# Reshaping a nanobody interface with a NUDIX hydrolase domain-like protein

The target is a NUDIX hydrolase domain-like protein from Mucorales fungi. Its site spans several strands and neighbouring loops, mixing hydrophobic and charged side chains.

Target sequence: EYGLTAREGRANNTVDENGIRQVAGCLPIDPINHRFLLITSTSDKNVWVIPKGGWEQDETVRQAAMRETWEEAGVKGPLTRHIGTFVEKAREGGIRAHHWIYEMEIREVAQRFPEEHKRERRW

Starting nanobody sequence: EVQLQASGGGLVQAGGSLRLSCAASRSLSDFANLGWYRQAPGKQRELVASIFLGINTVYPDSVKGRFAISRDNAENTVYLQMNSLKPEDTAVYYCNTVDFSDRPFWGQGTQVTVSS

Backbone model:
Amino acid sequence: EYGLTAREGRANNTVDENGIRQVAGCLPIDPINHRFLLITSTSDKNVWVIPKGGWEQDETVRQAAMRETWEEAGVKGPLTRHIGTFVEKAREGGIRAHHWIYEMEIREVAQRFPEEHKRERRW
Amino acid sequence: EVQLQASGGGLVQAGGSLRLSCAASRSLSDFANLGWYRQAPGKQRELVASIFLGINTVYPDSVKGRFAISRDNAENTVYLQMNSLKPEDTAVYYCNTVDFSDRPFWGQGTQVTVSS
């Protein structure tokens, strides 16, 4: 059940037992044509990134990965595997966030999606 | 901060090969994306090859089968092997990394010129 409005704010973000912010996202895959779907960076339209964002307290990490992928890339589908959990380092050292990245098999590509004005899709 | 130093460009005849190198000042594991882009005069910068999440490679159709991206984590270096070069591959090539905060880092360009 996905709307056309992205969820905003970080007040409800999940943190782990050490207070480290948790982020979830997907690498969306077109299994028929063997291609990945990526999106443009909001800071540089020529740079391609994966869709991801904060894992909120009212959802599971897998639900967050699917929601962020819908919001930023406008695609839906089942998660086929956990690719990994990656570390975002802070500028001064230490850990700023953990990134939970899943593989998503794309089943639906929408024409309209929440961040369509901020992101372009790239195959 | 991240410093990226690209090298390996030059003049080559059509059908030839070049290998570009990009040495990073930090461990390659710090980045979600490692990649090469190029920009020909009067054109927008375009992706040529990328490694996402350490293992997933992406190539546009214009270079697929001819170019190969690779990396050496021990040397913190990303490579672009370019084979079967064509005059339309002539461009300045830039290495790029993107960290998990989605911040991009760019190296200085290296000129690749393919003569007919």
């Amino acid at each position: 059940e996905y709307g056309l409005t992205a969820r905003e704010g970080r007040a409800n973000n999940t943190v782990d037992e050490n207070g480290i912010r948790q982020v979830a996202g997907c690498l969306p895959i077109d299994p028929i044509n063997h291609r990945f779907l990526l999106i443009t960076s909001t800071s540089d339209k020529n740079v391609w990134v994966i869709p991801k964002g904060g894992w909120e307290q009212d959802e599971t990490v897998r639900q967050a990965a699917m929601r962020e992928t819908w919001e930023e890339a406008g695609v839906k589908g089942p998660l086929t595997r956990h690719i990994g959990t990656f570390v975002e380092k802070a500028r001064e050292g230490g850990i700023r966030a953990h990134h939970w990245i899943y593989e998503m098999e794309i089943r639906e590509v929408a024409q309209r999606f929440p961040e369509e004005h901020k992101r372009e899709r790239r195959w | 901060e991240v410093q990226l130093q690209a090298s390996g460009g030059g003049l080559v005849q059509a059908g030839g090969s070049l290998r570009l190198s990009c040495a990073a000042s930090r461990s390659l594991s710090d980045f979600a994306n490692l990649g090469w882009y190029r920009q020909a005069p009067g054109k927008q910068r375009e992706l040529v090859a990328s490694i996402f999440l350490g293992i997933n490679t992406v190539y546009p159709d214009s270079v697929k089968g001819r170019f190969a991206i690779s990396r050496d984590n021990a040397e913190n270096t990303v490579y672009l092997q370019m084979n079967s070069l064509k005059p339309e591959d002539t461009a300045v090539y830039y290495c790029n990394t993107v960290d998990f905060s989605d911040r991009p880092f760019w190296g200085q360009g290296t000129q690749v010129t393919v003569s007919s």

Numbering is sequential along each chain, with no antibody scheme, and residues belong to the binder unless assigned to the target. All structures and outcomes here come from computation rather than measurement.

Initially, the binder's CDR2 loop lies against target Leu27, Phe36, Ile50 and Ile83, among others. CDR3 reaches target Lys52, Phe86 and Glu88, while the framework meets target Val47 and Trp48. Each step mutates the running best, at first the starting design.

## Step 1: p.Ala32Ser + p.Thr57Pro + p.Asp102Asn

Ala32 makes no steady contact, Thr57 grazes target Phe36, and Asp102 in CDR3 touches target Val49 and forms a salt bridge with target Lys52. Engineered into the running best, these mutations loosen predicted binding.

Asn102 keeps the valine contact, but its neutral amide cannot form the salt bridge. That loss plausibly contributes, although Tyr37 and Phe52 also lose contacts with target Trp48.

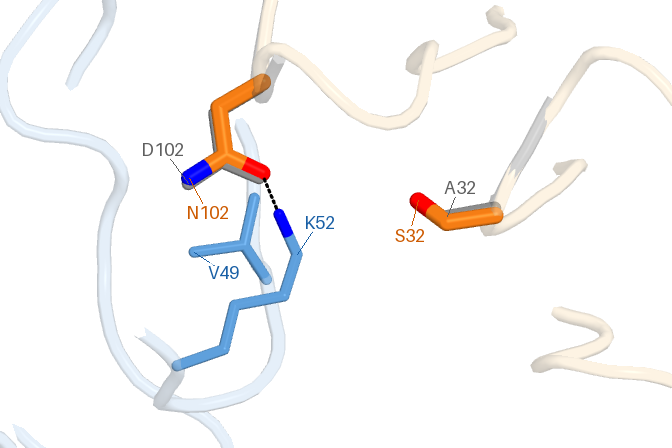
Mutations p.Asp102Asn + p.Ala32Ser with target Val49 and Lys52, showing old side chains in gray, new ones in orange and target residues in blue. Throughout, dashed lines are the polar contacts of just the one model drawn; only those that persist from model to model count as bonds in the text.

## Step 2: p.Asn33Tyr + p.Thr57Ile + p.Val58Leu + p.Asp102Ser

Asn33 in CDR1 hydrogen-bonds to the backbone of target Trp48, Thr57 and Val58 border target Phe36, and Asp102 pairs with target Lys52. The mutant is a weaker predicted hit than the running best.

Tyr33 bonds to the backbone of target Ile50, and the Ser102 backbone to target Ser43. These gains may not repay the lost salt bridge and disturbed CDR2 packing.

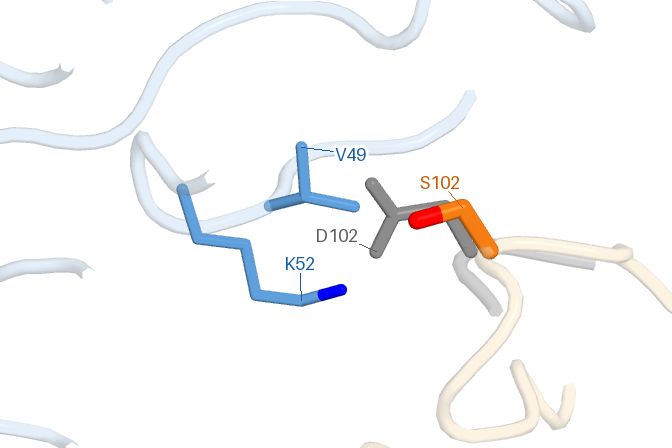
Mutation p.Asp102Ser with target Val49 and Lys52.

## Step 3: p.Asn56Asp + p.Phe100Gln + p.Asp102Asn

Asn56 rests against target Leu27 and Phe36, Phe100 against target Phe86, Glu88 and His99, and Asp102 pairs with target Lys52. There is reason to expect that these mutations make binding far weaker.

No reliable complex emerges. Placing a charge beside hydrophobic residues while removing an aromatic ring and a salt bridge may impose several costs at once.

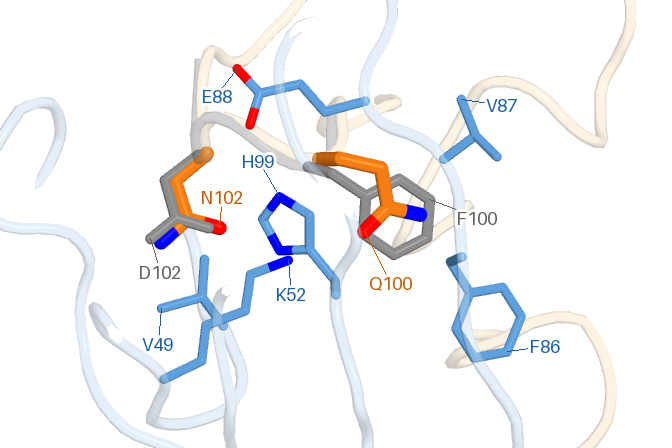
Mutations p.Phe100Gln + p.Asp102Asn with target Lys52, Phe86 and His99.

## Step 4: p.Asp30Val + p.Asn33Arg + p.Phe52Trp + p.Phe100Leu

Asp30 forms a salt bridge with target Lys89, Asn33 and Phe52 meet target Trp48, and Phe100 leans on target Phe86. The thing to know about this set is that it greatly weakens the modelled interaction.

The binder cannot be placed with confidence, so crowding by the larger Arg33 and Trp52 is only a conjecture.

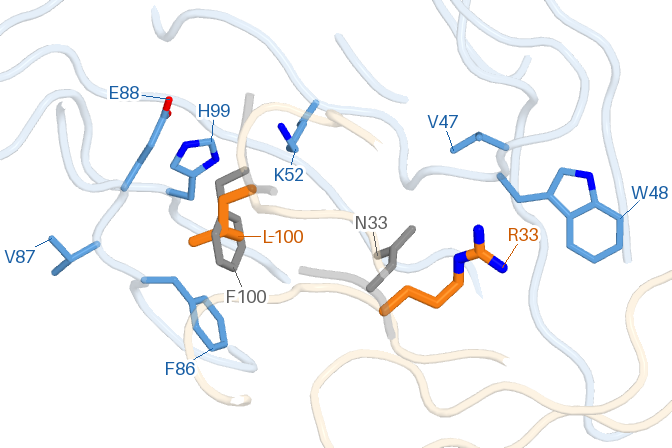
Mutations p.Phe100Leu + p.Asn33Arg with target Trp48, Phe86 and His99.

## Step 5: p.Asn33Asp + p.Ser101Thr

Asn33 bonds to the backbone of target Trp48, and Ser101 in CDR3 to target Glu88 and Arg96. In this binder, the pair sharply reduces predicted binding.

No dependable structure explains why. Even these modest substitutions change chemistry: aspartate lacks the amide's hydrogen-bond donor, and threonine adds a branch beside the backbone.

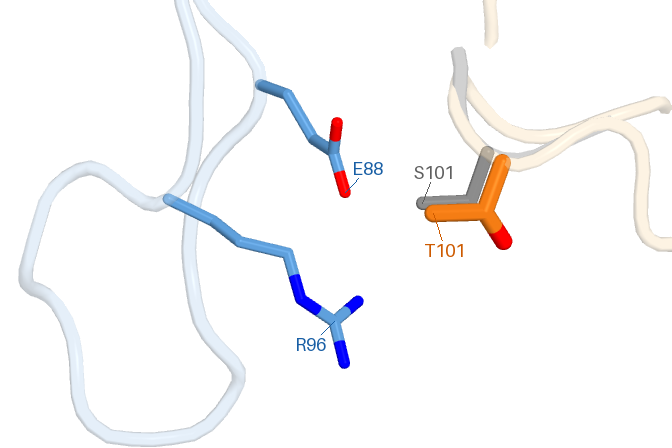
Mutation p.Ser101Thr with target Glu88 and Arg96.

## Step 6: p.Phe31Leu + p.Asn56Phe + p.Thr57Pro

Phe31 has no steady contact; in CDR2, Asn56 meets target Leu27 and Phe36, and Thr57 brushes the latter. Engineered into the running best, the mutations tighten predicted binding, and all are carried forward.

Phe56 retains those contacts and reaches target Ile83, while Leu31 and Pro57 gain none. An aromatic ring probably suits this hydrophobic patch better than an amide, though its contribution is not isolated.

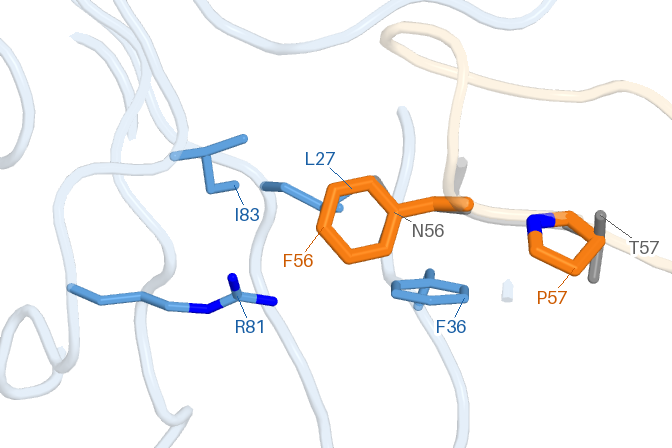
Mutations p.Asn56Phe + p.Thr57Pro with target Leu27, Phe36 and Ile83.

## Step 7: p.Asp30Pro + p.Pro104Ala

Asp30 pairs with target Lys89, and Pro104 skims target Ser43 and Val47. This binder is a far weaker predicted hit than the running best.

Pro30 makes no steady contact, and Leu53 loses target Ile50 and Phe86. Because proline restricts the backbone, adding one and removing another may reshape CDR1 and CDR3.

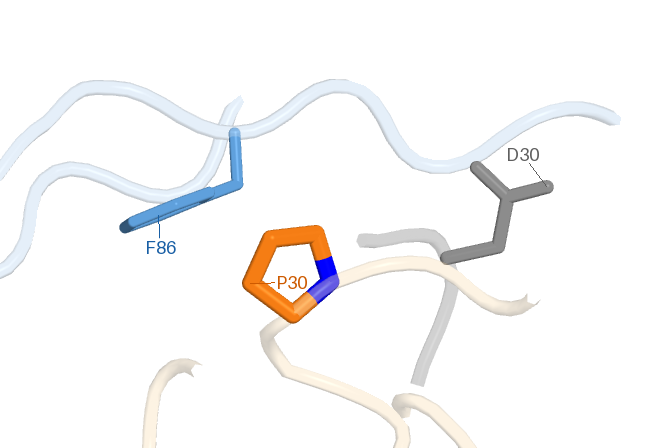
Mutation p.Asp30Pro with target Phe86, the old binder superimposed on the new pose.

## Step 8: p.Phe100Ile + p.Ser101Asn + p.Arg103Gln

Phe100 contacts target Phe86, Glu88 and His99, Ser101 bonds to target Glu88, and Arg103 sits near the like-charged target Arg91. There is reason to expect much weaker binding from this combination.

The pose is uncertain. Any relief of repulsion is presumably outweighed by replacing the flat ring, the small serine, or both.

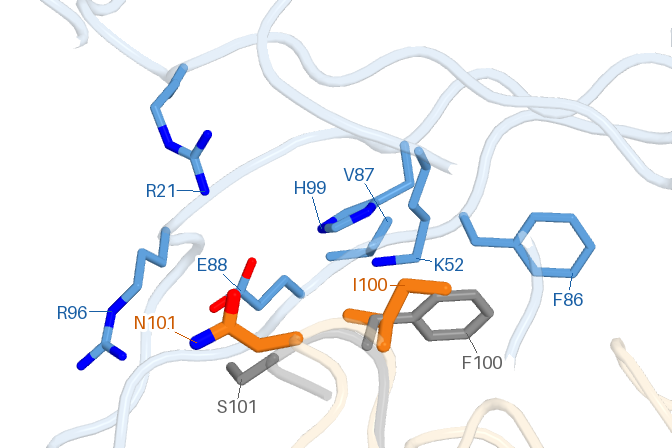
Mutations p.Phe100Ile + p.Ser101Asn with target Phe86, Glu88 and His99.

## Step 9: p.Asp30Asn + p.Ala32Ser

In CDR1, Asp30 pairs with target Lys89, while Ala32 has no steady partner. The thing to know about these mutations is that they strengthen the predicted interaction, so both join the running best.

Asn30 trades the salt bridge for packing and a hydrogen bond to the backbone of target Val87. Ser32 grazes target Ile50, and Leu53 gains target Leu27. The loops may settle better, but either mutation could be responsible.

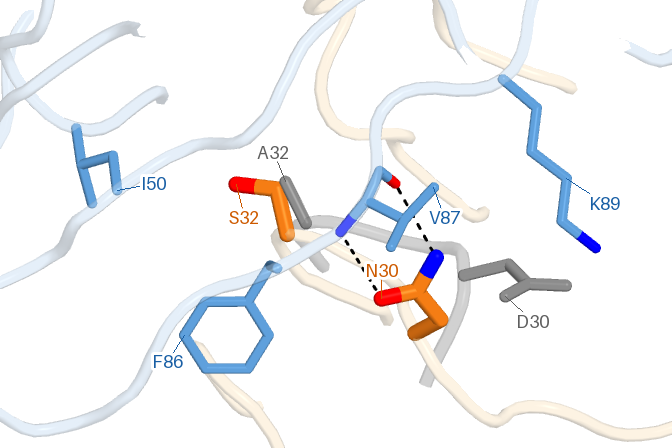
Mutations p.Asp30Asn + p.Ala32Ser with target Ile50, Val87 and Lys89.

## Step 10: p.Asn30Gly + p.Leu34Met

Asn30 bonds to target Val87, and Leu34 lacks a steady contact. In this binder, the pair leaves predicted binding about the same, and the running best stands.

Gly30 only brushes the valine, and Met34 gains no partner. The Asn30 hydrogen bond therefore seems dispensable.

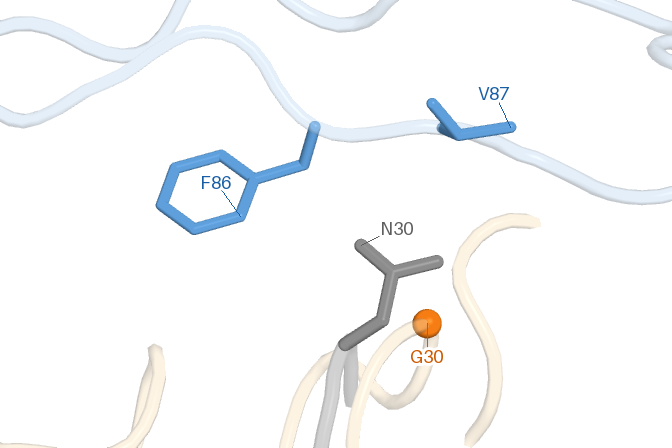
Mutation p.Asn30Gly with target Phe86 and Val87.

## Step 11: p.Phe56Trp + p.Phe100Leu

Phe56 covers target Leu27, Phe36 and Ile83, and Phe100 covers target Phe86, Glu88 and His99. Engineered into the running best, these mutations loosen computed binding.

Trp56 exchanges target Ile83 for target Arg81, while Leu100 keeps its predecessor's partners. Both remain hydrophobic, suggesting that shape matters at one or both positions.

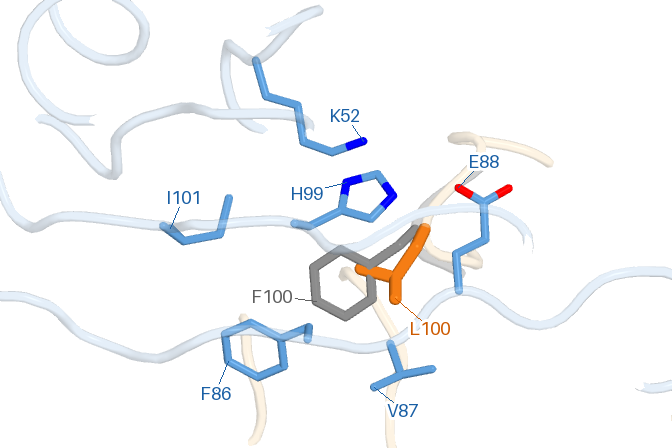
Mutation p.Phe100Leu with target Phe86, Glu88 and His99.

## Step 12: p.Phe52Leu + p.Leu53Ser + p.Pro57Ile

Phe52 lies against target Leu38, Trp48, Val49 and Ile50, and Leu53 among target Leu27, Ile50, Ile83, Phe86 and Ile101. Pro57 skims target Phe36. The mutant is a far weaker predicted hit than the running best.

No trustworthy pose results. A smaller residue at 52 and a polar one at 53 probably leave this hydrophobic surface poorly covered.

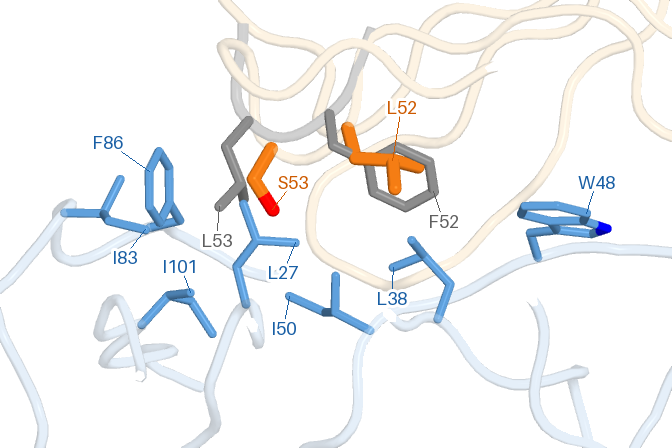
Mutations p.Leu53Ser + p.Phe52Leu with target Trp48, Ile50 and Ile83, the variant superimposed on the earlier pose.

## Step 13: p.Phe56Tyr + p.Phe100Arg

Phe56 occupies the patch around target Phe36; Phe100 meets target Phe86 and His99, its backbone bonding to target Lys52. There is reason to expect that the pair makes binding far weaker.

Tyr56 keeps its packing and bonds to target Arg81. Arg100 forms a salt bridge with target Glu88, but abandons those earlier partners and approaches the positive target Arg96, making it the likelier cause.

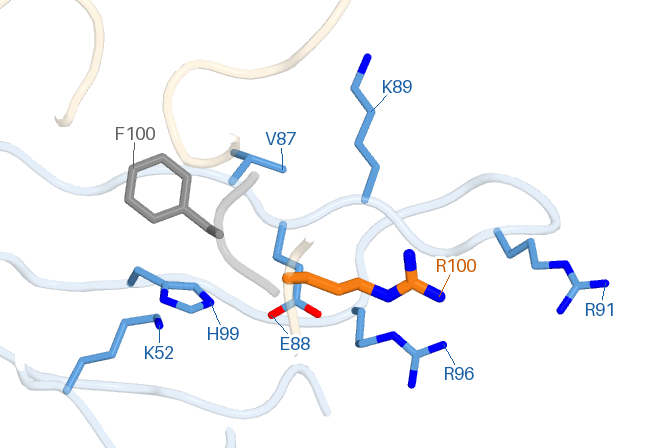
Mutation p.Phe100Arg with target Glu88, Arg96 and His99.

## Step 14: p.Tyr59Asp + p.Arg103Asp

Tyr59 in CDR2 has no steady contact, and Arg103 lies near target Arg91 and Arg96. The thing to know about this pair is that it greatly weakens the predicted interaction.

Neither aspartate engages the target, and Val58 loses target Phe36 and Leu38. Tyr59 may support CDR2 indirectly, although the mutations cannot be separated.

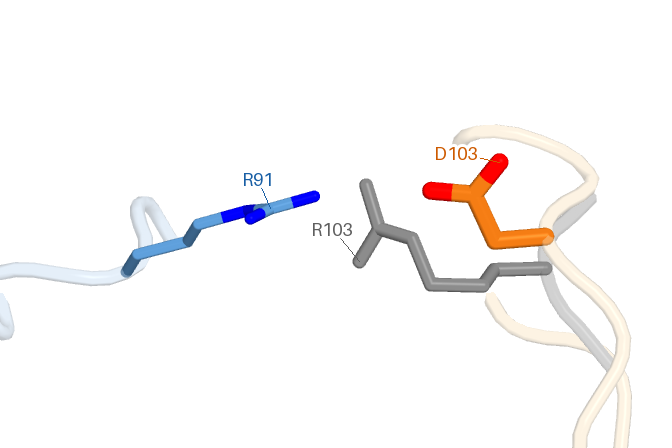
Mutation p.Arg103Asp with target Arg91.

## Step 15: p.Phe56Gln + p.Pro57Tyr + p.Phe100Arg + p.Ser101Asp

Phe56 and, lightly, Pro57 touch target Phe36, while Phe100 and Ser101 meet target Glu88. In this binder, the mutations severely reduce predicted binding.

The complex is too uncertain to inspect. Replacing both phenylalanines with polar residues probably sacrifices packing in CDR2 and CDR3 together.

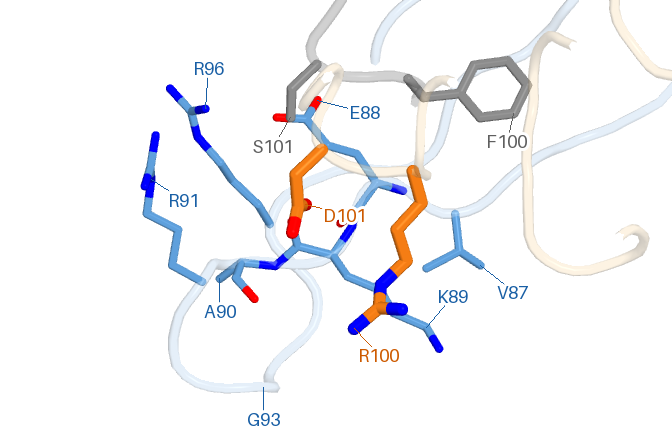
Mutations p.Phe100Arg + p.Ser101Asp with target Glu88, Arg91 and Arg96, the variant superimposed on the earlier pose.

## Step 16: p.Arg26Asn + p.Asn30Gly + p.Leu34Met + p.Arg103Glu

Arg26 and Leu34 lack steady contacts, Asn30 bonds to target Val87, and Arg103 lies near target Arg91 and Arg96. Engineered into the running best, the set tightens predicted binding and is carried forward.

Glu103 lightly touches target Arg91, while Asn26 has no steady partner. The mutations at 30 and 34 are neutral together in step 10, pointing to 26 or 103. Relief of charge repulsion is plausible, provided the loss in step 14 reflects Asp59 or aspartate's shorter reach at 103.

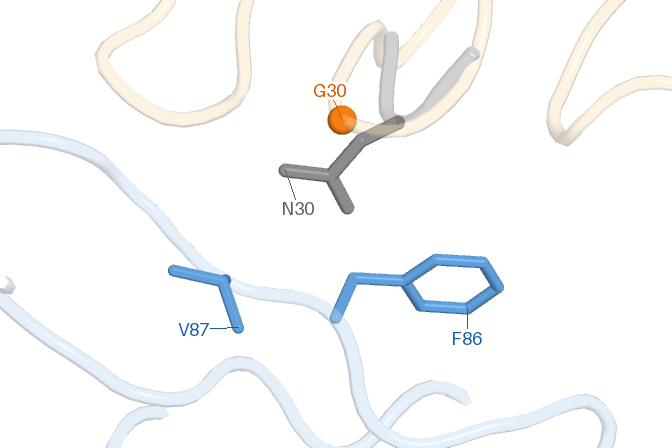
Mutation p.Asn30Gly with target Phe86 and Val87.

## Step 17: p.Gly30Asn + p.Ser32Asn + p.Phe56Leu + p.Ser101Asp

Gly30 grazes target Val87, and Ser32 target Ile50. Phe56 covers target Leu27, Phe36 and Ile83, and Ser101 rests against target Glu88. This binder is a far weaker predicted hit than the running best.

Leu56 falls short of target Ile83, and Phe100 loses target Phe86. Asp101 gains a salt bridge with target Arg96, which apparently cannot offset the poorer packing.

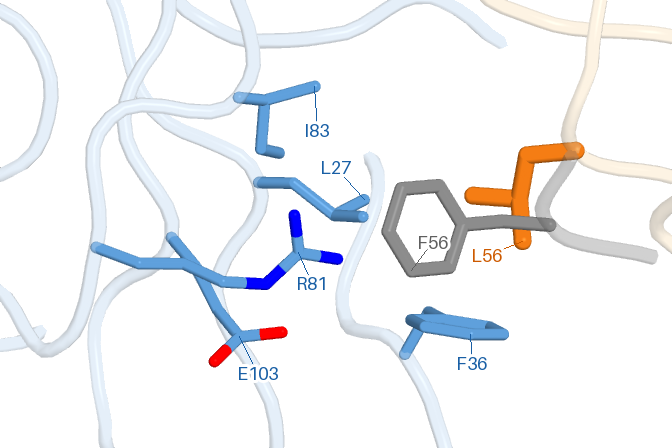
Mutation p.Phe56Leu with target Leu27, Phe36 and Ile83.

## What the target wants from a binder

The best design overall comes from step 16 and carries p.Arg26Asn + p.Asp30Gly + p.Phe31Leu + p.Ala32Ser + p.Leu34Met + p.Asn56Phe + p.Thr57Pro + p.Arg103Glu. Its interface is confidently modelled, and its predicted binding far exceeds the starting design's.

Final sequence: EVQLQASGGGLVQAGGSLRLSCAASNSLSGLSNMGWYRQAPGKQRELVASIFLGIFPVYPDSVKGRFAISRDNAENTVYLQMNSLKPEDTAVYYCNTVDFSDEPFWGQGTQVTVSS

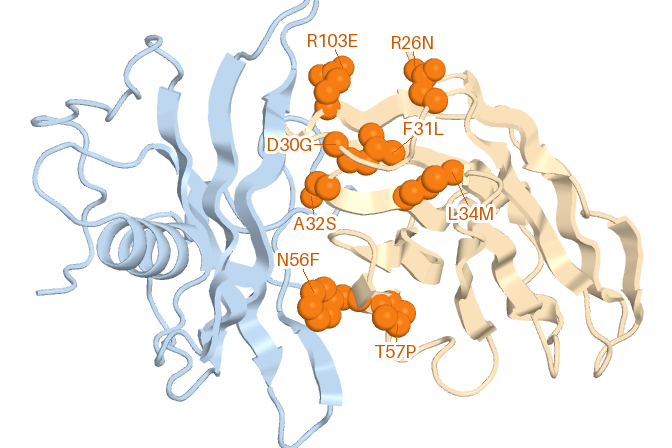
The final complex, with the target pale blue, the binder pale orange and side chains that differ from the start as orange spheres.

The predictions favor a hydrophobic CDR2: Phe52 against the target loop around Trp48, Leu53 among target Ile50, Ile83, Phe86 and Ile101, Phe56 across target Leu27, Phe36 and Ile83, and Val58 alongside. Framework Tyr37, Leu47 and Trp106, never varied, cover target Val47 and Trp48.

In CDR3, they favor aromatic Phe100 against target Phe86 and His99, small Ser101 beside target Glu88, and acidic Asp102 opposite target Lys52. Glutamate at 103 may suit the nearby target arginines, while position 30 can do without a side chain.

Because mutations always come in groups, these preferences are inferences. The predictions argue against polar residues on the hydrophobic patches, replacing Asn33 or residues 100 to 102, and giving up packing for a new salt bridge.